The binder, a nanobody, covers a mostly helical face of a DUF982 domain-containing protein from the Rhizobium/Agrobacterium group, along with a neighbouring strand and loops. The surface mixes alanines, leucines and a tyrosine with several charged side chains.

Target sequence: MATADVLWNIPVYVRLQNGAEKSFQSVHDTLDFLENEWPSPRGAYHDAAVISCRKALNRQTSPAVSKELFLAACLEAGLAVRNNMRPGSHHSSPTVHRGL

Starting nanobody: QVQLVESGGGLVQAGGSLRLSCAASGFTFSNGIMAWFRRAPGKEREFVAAIEWSSGRTFYADSVKGRFTISRDHAKNTVSLQMNSLRPEDTAVYYCAAFLLYTRDGRVTDPAAYWGQGTRVTVSA

Modelled complex:
């Protein structure tokens, strides 16, 4: 399926069990991680995050909701999360915005 | 009506302590994660601490471990954040959040996220 991707304004950074930090800013890539790379048993918040990411890709919920539920899924799994700006490798959207 | 109300923010010197409180009305926290997030000027909200309402299991951001303690009070339907050894970088608006799941026939049906309006914490050098 070729659904247009959705980006969060600022990435979410997750520290994996091996100590590596992975950056998530694409709802599509986040959904792929939840479905294919999830490092813990799948709990209720994991399932809610999957549903929310699918809805966001279909423009059925806001991208912010998908980010919030992904954060909750990470907390459920015991993963350390932060969403500060990282230098160098990601881009902010332009400041101009349009109504939904 | 579902509502989250934070209180306890203020101005404090570095090294000091504050205790934040979050009261919920219009819903029960059962089957939920309660969390504190914070937003410094010019940044998005970042995770601070969370507690699973029923189990009491807690989670902390690395930057606050050992300094902050999240707790819950079933009788008052509240969540609190005890903040010790405060640093200027802890300056932010602190938001209470509730991540609730509703299930039907064992399946998650409608997840909900509720946010309070925030309480300001300023830590001076």
């Amino acid at each position: 399926m070729a659904t247009a991707d959705v980006l969060w304004n600022i990435p979410v950074y997750v520290r994996l069990q091996n100590g590596a930090e992975k950056s998530f800013q694409s709802v599509h890539d986040t959904l792929d991680f939840l479905e294919n790379e999830w490092p813990s048993p799948r709990g209720a918040y994991h399932d809610a995050a999957v549903i929310s990411c699918r809805k966001a890709l279909n423009r059925q919920t806001s991208p912010a909701v998908s980010k919030e539920l992904f954060l909750a899924a990470c907390l459920e799994a015991g993963l350390a999360v932060r969403n500060n700006m990282r230098p160098g490798s990601h881009h902010s959207s332009p400041t101009v915005h349009r109504g939904l | 009506q579902v509502q989250l109300v934070e209180s306890g923010g203020g101005l404090v010197q570095a090294g000091g302590s504050l205790r934040l409180s979050c009261a919920a009305s219009g819903f029960t926290f059962s089957n939920g994660i309660m969390a504190w997030f914070r937003r410094a000027p010019g940044k998005e909200r970042e995770f601070v601490a969370a507690i699973e309402w029923s189990s009491g299991r807690t989670f902390y951001a690395d930057s606050v471990k050992g300094r902050f303690t999240i707790s819950r009070d079933h009788a008052k339907n509240t969540v609190s954040l005890q903040m010790n050894s405060l640093r200027p970088e802890d300056t932010a608006v602190y938001y209470c959040a509730a991540f609730l799941l509703y299930t039907r026939d064992g399946r998650v049906t409608d997840p909900a996220a509720y946010w309070g309006q925030g309480t300001r914490v300023t830590v001076s050098a």

Both chains are numbered sequentially, so the nanobody's positions don't follow an antibody numbering scheme. All structures and binding outcomes here are computed rather than measured.

At the start, binder Ile33 in CDR1 and Phe99 and Leu101 in CDR3 gather around target Tyr45. Binder Phe37, Phe47 and Phe59 cover a hydrophobic patch that includes target Leu71, Leu75 and Val81. Each design is built from and compared with the best so far, which I call the working design.

## Design 1: G32P/L101D

G32P/L101D is predicted to make the binder less sticky toward the target. Binder Leu101 normally rests against target Ala44 and Tyr45, while Gly32 in CDR1 only grazes that tyrosine. The variant has no reliable pose. Aspartate would put a charge into a hydrophobic contact and proline could strain the loop, so either may be responsible.

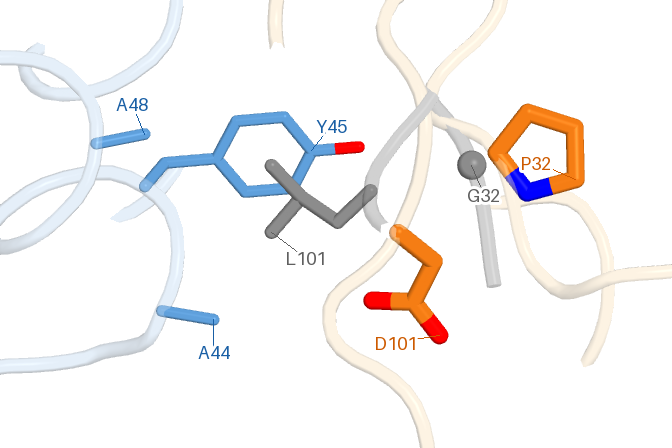
L101D and G32P overlaid on the earlier pose near target Ala44, Tyr45 and Ala48, with old side chains gray, new ones orange and target residues blue. Throughout, dashed lines are the polar contacts of just the one model drawn; the description keeps to bonds found in a majority of the models.

## Design 2: I33W/F99V

For I33W/F99V, the modelled interface binds about as well as before, so the working design stays. Both binder positions lose their backbone hydrogen bonds to target Tyr45. In a different pose, binder Trp33 lies against target Tyr45 and Ala72, and binder Val99 meets target Leu69. The larger side chain may compensate for the smaller, since it takes over the phenylalanine's contact with Ala72.

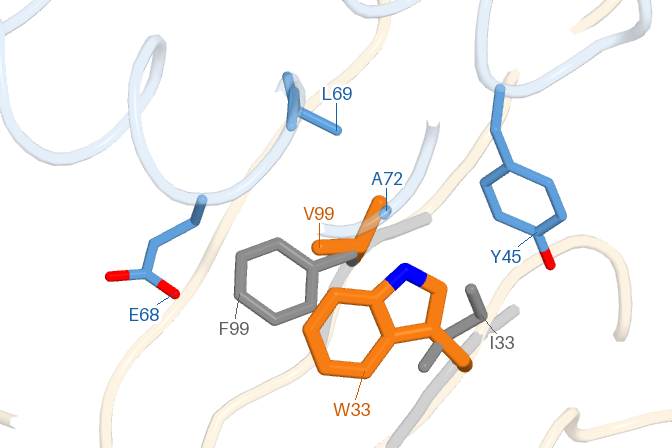
I33W and F99V near target Tyr45, Glu68, Leu69 and Ala72, with the old binder overlaid on the new pose.

## Design 3: F99V/V108F

The F99V/V108F variant's estimated affinity is lower than the working design's. Binder Phe99 had covered target Glu68 and Ala72, whereas binder Val108 only brushed target Ala44 and Ala48. Losing the ring at 99 is a plausible cost, but the new pose is uncertain and the bulk at 108 could also matter.

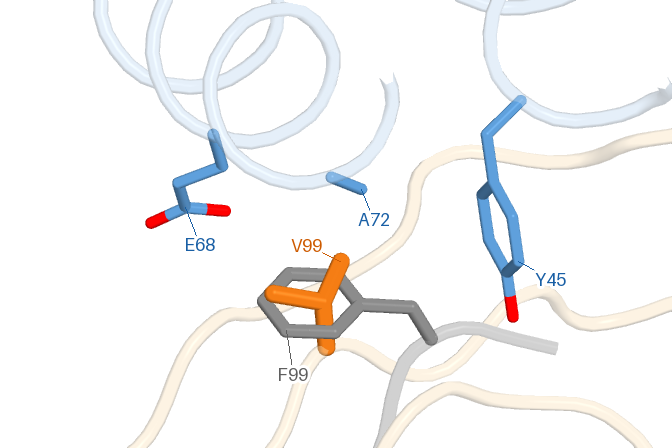
F99V beside target Tyr45, Glu68 and Ala72.

## Design 4: G32W/F99V

G32W/F99V leaves the binder far less sticky in the prediction, with no dependable pose. Valine again removes the ring that sat against target Glu68 and Ala72. Tryptophan at binder position 32, where glycine hardly reached target Tyr45, apparently cannot make up for that and may add a penalty of its own.

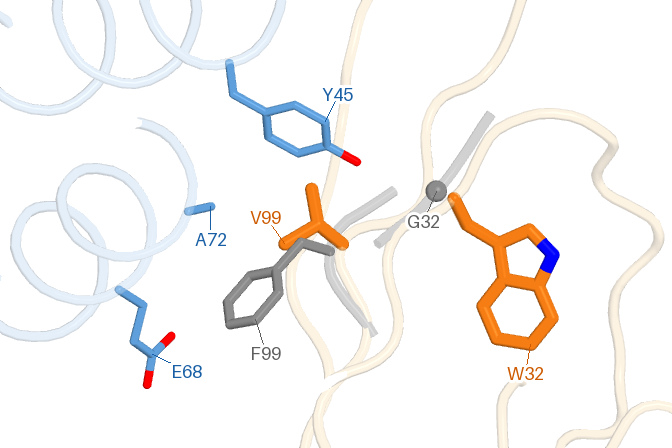
F99V and G32W overlaid on the earlier pose near target Tyr45, Glu68 and Ala72.

## Design 5: R57N/P111L

With R57N/P111L, computed binding is about the same, and neither mutation is kept. In CDR2, Arg57's hydrogen bond to the backbone of target Glu76 gives way to Asn57 resting on target Leu75. Binder Leu111 keeps proline's contact with target Leu69 and adds Ala48 and Ser52. Extra packing may offset the lost bond, although these contacts belong to a different pose.

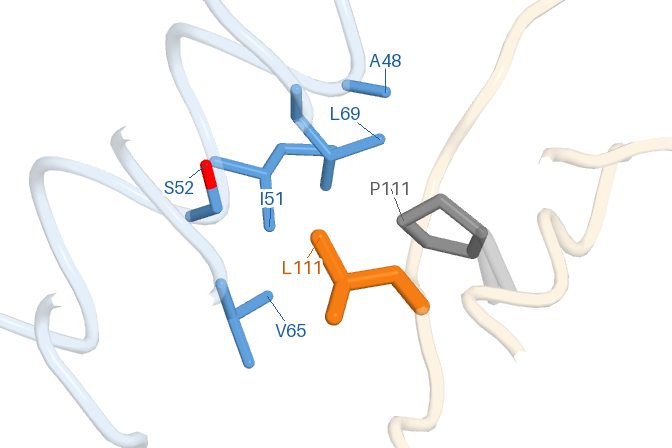
P111L among target Ala48, Ile51, Ser52, Val65 and Leu69.

## Design 6: F59Y/L101I

The predicted affinity of F59Y/L101I is close to that of the working design, which stays. Binder Tyr59 still leans on target Leu75 and now hydrogen-bonds to its backbone, but loses target Gly78. Binder Ile101 covers target Ala44 and Tyr45 as leucine did. Both conservative swaps seem to preserve the main packing despite a shifted pose.

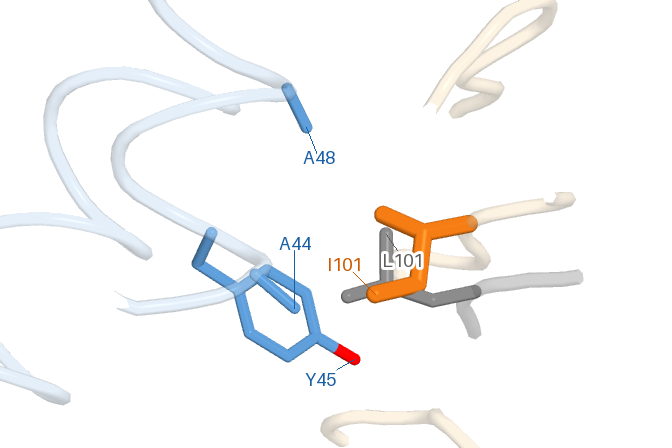
L101I beside target Ala44, Tyr45 and Ala48.

## Design 7: N31F/I33V

N31F/I33V is expected to make the binder much less sticky. Binder Ile33 had both packed against target Tyr45 and made a backbone hydrogen bond to it, while binder Asn31 scarcely touched it. Valine may weaken that packing, and phenylalanine may disturb CDR1, but there is no trustworthy pose to check either idea.

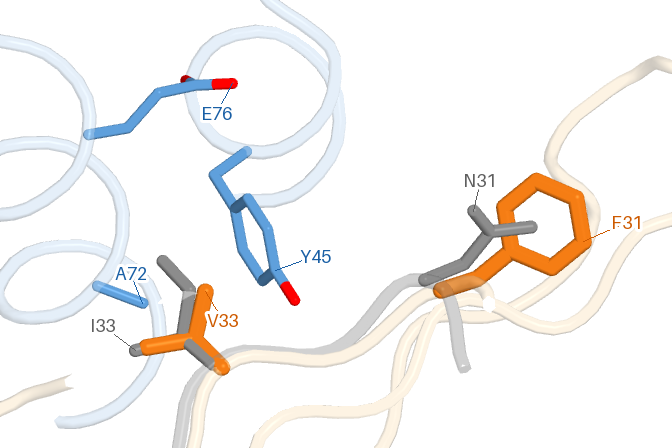
I33V and N31F overlaid on the earlier pose near target Tyr45, Ala72 and Glu76.

## Design 8: R57N/L100F

For R57N/L100F, the interface is predicted to bind worse, and the binder cannot be placed with confidence. It loses the arginine that bonded to target Glu76 and gains a ring at binder position 100, previously only at the edge of target Tyr45. R57N was tolerated in design 5, which casts suspicion on L100F without isolating it.

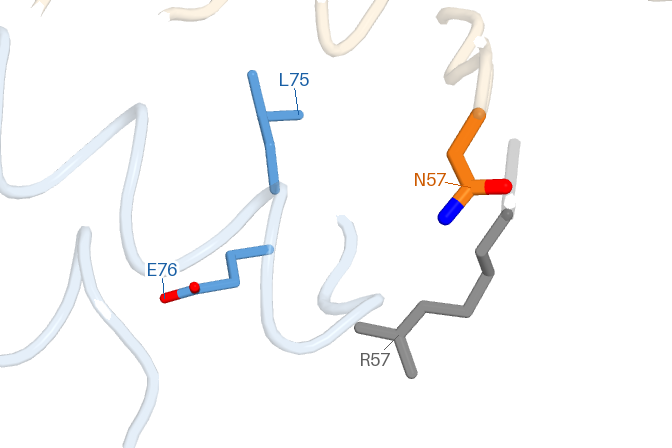
R57N beside target Leu75 and Glu76.

## Design 9: I33V

I33V alone gives a lower estimated affinity than the working design. Valine is just one carbon smaller than the isoleucine that lay against target Tyr45, yet no reliable pose emerges. I infer that binder position 33 needs reach as well as hydrophobicity. The larger drop in design 7 suggests that N31F added its own cost there.

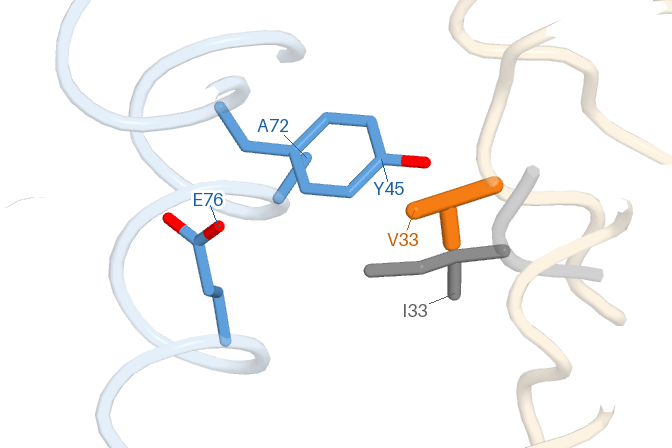
I33V beside target Tyr45, Ala72 and Glu76.

## Design 10: A113V

A113V renders the binder far stickier in the prediction, and this becomes the working design. Ala113 in CDR3 hardly reached target Glu68, whereas valine packs against both Glu68 and Leu69. Its two extra methyl groups probably fill space beside the leucine and the nonpolar stem of the glutamate.

The pose also shifts. Binder Glu44 gains a hydrogen bond to target Asn9, and binder Glu46 and Phe47 meet target Asn84 and Leu71, respectively. Binder Trp115 loses its hydrogen bond to target Glu68, apparently an affordable trade.

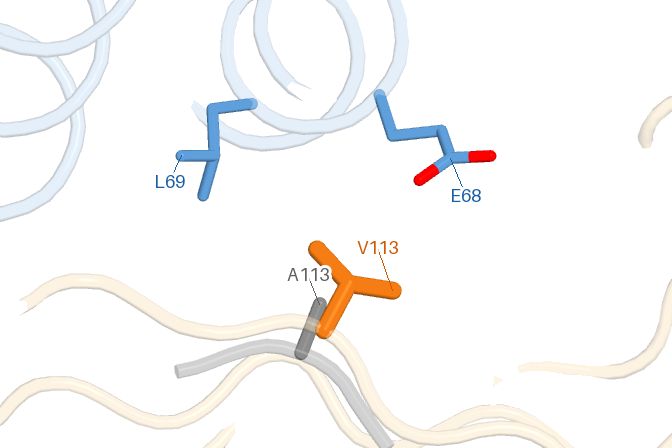
A113V beside target Glu68 and Leu69.

## Design 11: I33W/P111S

For I33W/P111S, the modelled interface binds far worse. Binder Trp33 keeps the contacts with target Tyr45 and even adds a hydrogen bond. However, binder Pro111 covers target Ala48, Ile51 and Leu69 in the working design, and small, polar serine retains only Leu69. The pose shifts, and the framework loses contacts with target Asn9, Asn83 and Asn84. Lost proline packing and tryptophan's bulk could both contribute.

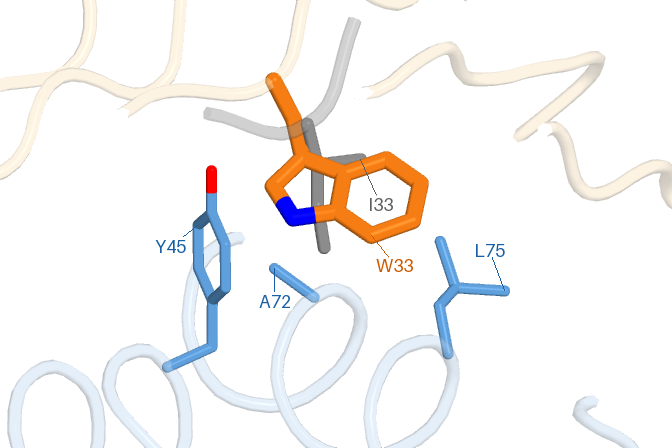
I33W beside target Tyr45, Ala72 and Leu75.

## Design 12: I33M/P111F

The I33M/P111F variant's affinity is estimated to be higher, so both mutations are carried forward. Binder Met33 keeps the hold on target Tyr45 and extends to Ala72, as suits a longer, flexible hydrophobic chain. Binder Phe111 gives up target Ala48 but spans Ile51, Ser52, Lys55, Val65 and Leu69. Either gain may outweigh the losses elsewhere, which include binder Phe47's contacts with target Val81 and Asn83.

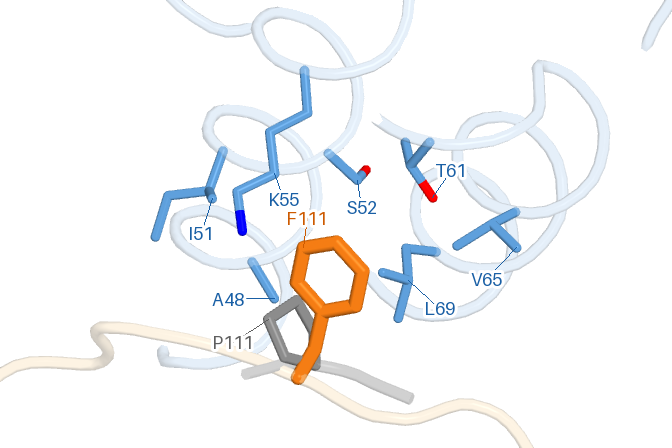
P111F among target Ala48, Ile51, Ser52, Lys55, Val65 and Leu69.

## Design 13: M33L/T109V

M33L/T109V leaves predicted stickiness about the same and is not kept. Binder Leu33 reproduces methionine's contacts with target Tyr45 and Ala72, and binder Val109 skims target Ile51 as threonine did. Although the pose shifts and other contacts are exchanged, leucine appears able to do methionine's job.

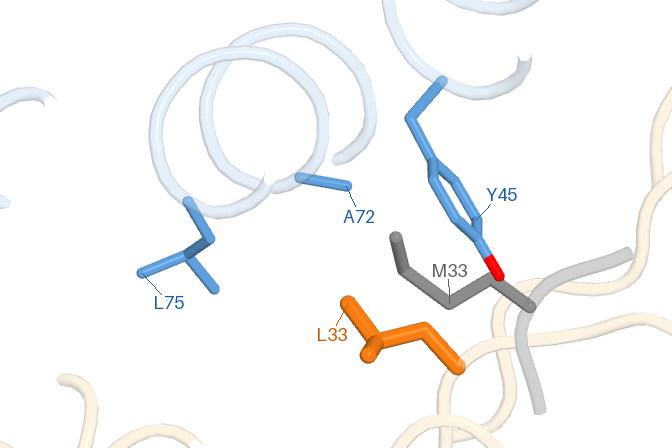
M33L beside target Tyr45, Ala72 and Leu75.

## Design 14: F59W/F99N

With F59W/F99N, computed binding is far worse and the pose is unresolved. Binder Phe59 had rested on target Leu75, and binder Phe99 on target Glu68 and Ala72. Small, polar asparagine is probably a poor substitute for a ring lying against a helix, though tryptophan might also crowd Leu75.

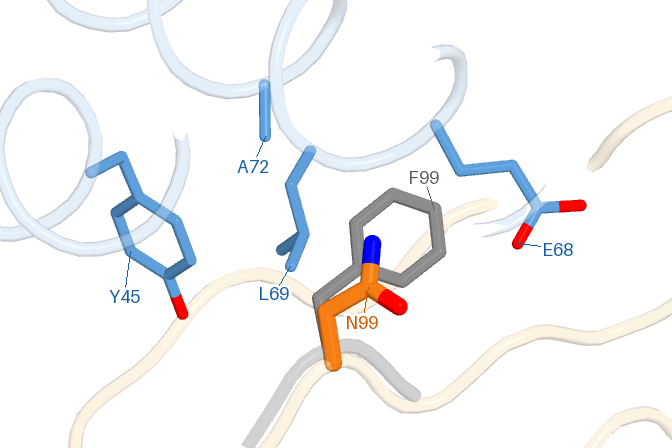
F99N overlaid on the earlier pose near target Tyr45, Glu68, Leu69 and Ala72.

## Design 15: G32Y/F111P

G32Y/F111P has a higher predicted affinity and becomes the working design. Restored binder Pro111 sits against target Ala48, Ile51 and Leu69. Binder Phe47 regains target Val81 and Asn83, and binder Val108 picks up target Ile51, so compact proline may let the rest of the interface settle. Binder Tyr32 only grazes target Tyr45, as glycine did, so the contacts don't explain any share it has in the gain.

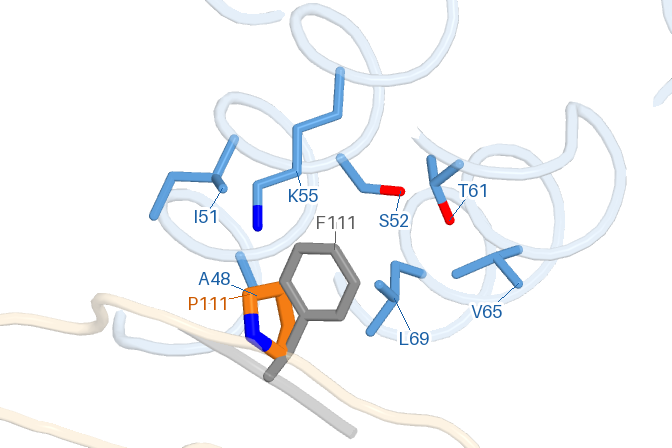
F111P among target Ala48, Ile51, Ser52, Lys55, Val65 and Leu69.

## Design 16: T109Y/D110Q

T109Y/D110Q makes the modelled binder about as sticky as before, so the working design stands. Binder Tyr109 remains on the fringe of target Ile51 and Lys55. Replacing binder Asp110 with neutral glutamine removes a salt bridge to target Lys55. That bridge may be worth little, as is common where water competes for surface charges.

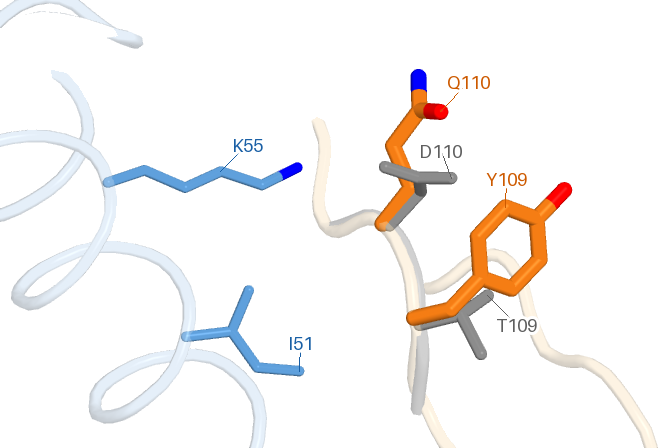
T109Y and D110Q near target Ile51 and Lys55.

## Design 17: P111L

For P111L alone, the interface is predicted to bind far worse. Binder Leu111 keeps target Leu69 and gains Ser52 and a backbone hydrogen bond to Lys55, but leaves Ala48 and Ile51. Binder Met33 also loses target Ala72, and binder Glu44 loses target Asn9. Proline's rigid ring probably holds CDR3 in a shape suited to this pose. Leucine's tolerance in design 5 came with a different sequence background and pose.

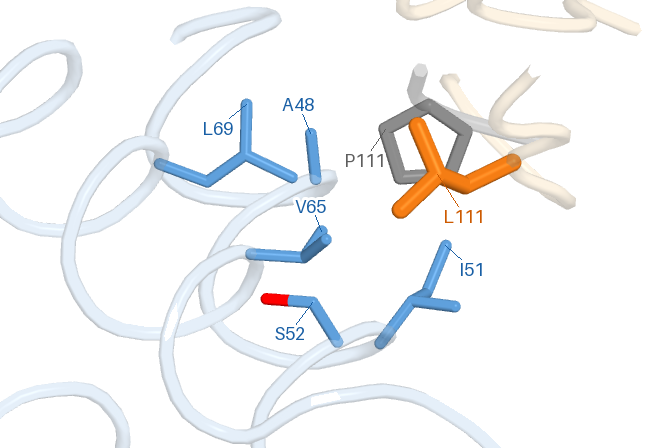
P111L beside target Ala48, Ile51, Ser52, Val65 and Leu69.

## Design 18: T109E/P111L

The estimated affinity of T109E/P111L is lower than the working design's. Binder Glu109 makes no lasting contact, while binder Leu111 now retains target Ala48, Ile51 and Leu69, which may explain a milder drop than with P111L alone. Still, the shifted pose costs packing against target Asn9 and Asp47 and the salt bridge to target Lys55.

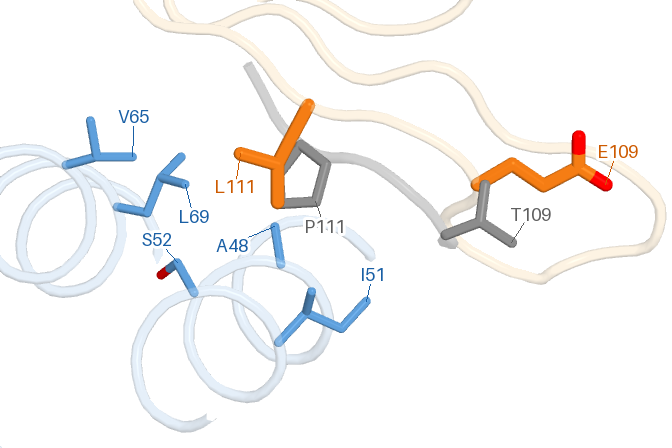
P111L and T109E near target Ala48, Ile51, Ser52, Val65 and Leu69.

## What the predictions favor

The best overall is design 15, which differs from the start by G32Y/I33M/A113V. It is predicted to bind far better than the start, with a confidently modelled interface.

Final nanobody: QVQLVESGGGLVQAGGSLRLSCAASGFTFSNYMMAWFRRAPGKEREFVAAIEWSSGRTFYADSVKGRFTISRDHAKNTVSLQMNSLRPEDTAVYYCAAFLLYTRDGRVTDPAVYWGQGTRVTVSA

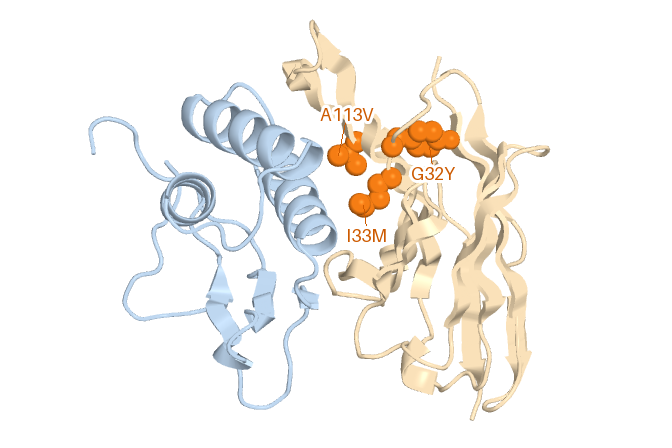
The whole final complex, with the target pale blue, the binder pale orange and side chains that differ from the start as orange spheres.

The predictions favor closely fitted hydrophobic side chains along the target's helices. The clearest cases are valine at binder position 113, against target Glu68 and Leu69, and proline at binder position 111, against target Ala48, Ile51 and Leu69. Around target Tyr45, they favor a binder with methionine or leucine at 33, phenylalanine at 99, and leucine or isoleucine at 101. Binder Tyr32 is compatible, though its own contribution is unresolved.

Binder Phe47 and a phenylalanine or tyrosine at 59 cover the patch around target Leu75, while binder residues 44 to 47 hydrogen-bond to the target's loops. Binder positions 109 and 110 look more forgiving. The changes to avoid are valine at 33, leucine at 111 in this pose and, on the weaker evidence of paired mutations, serine at 111, small or polar residues at 99 and aspartate at 101.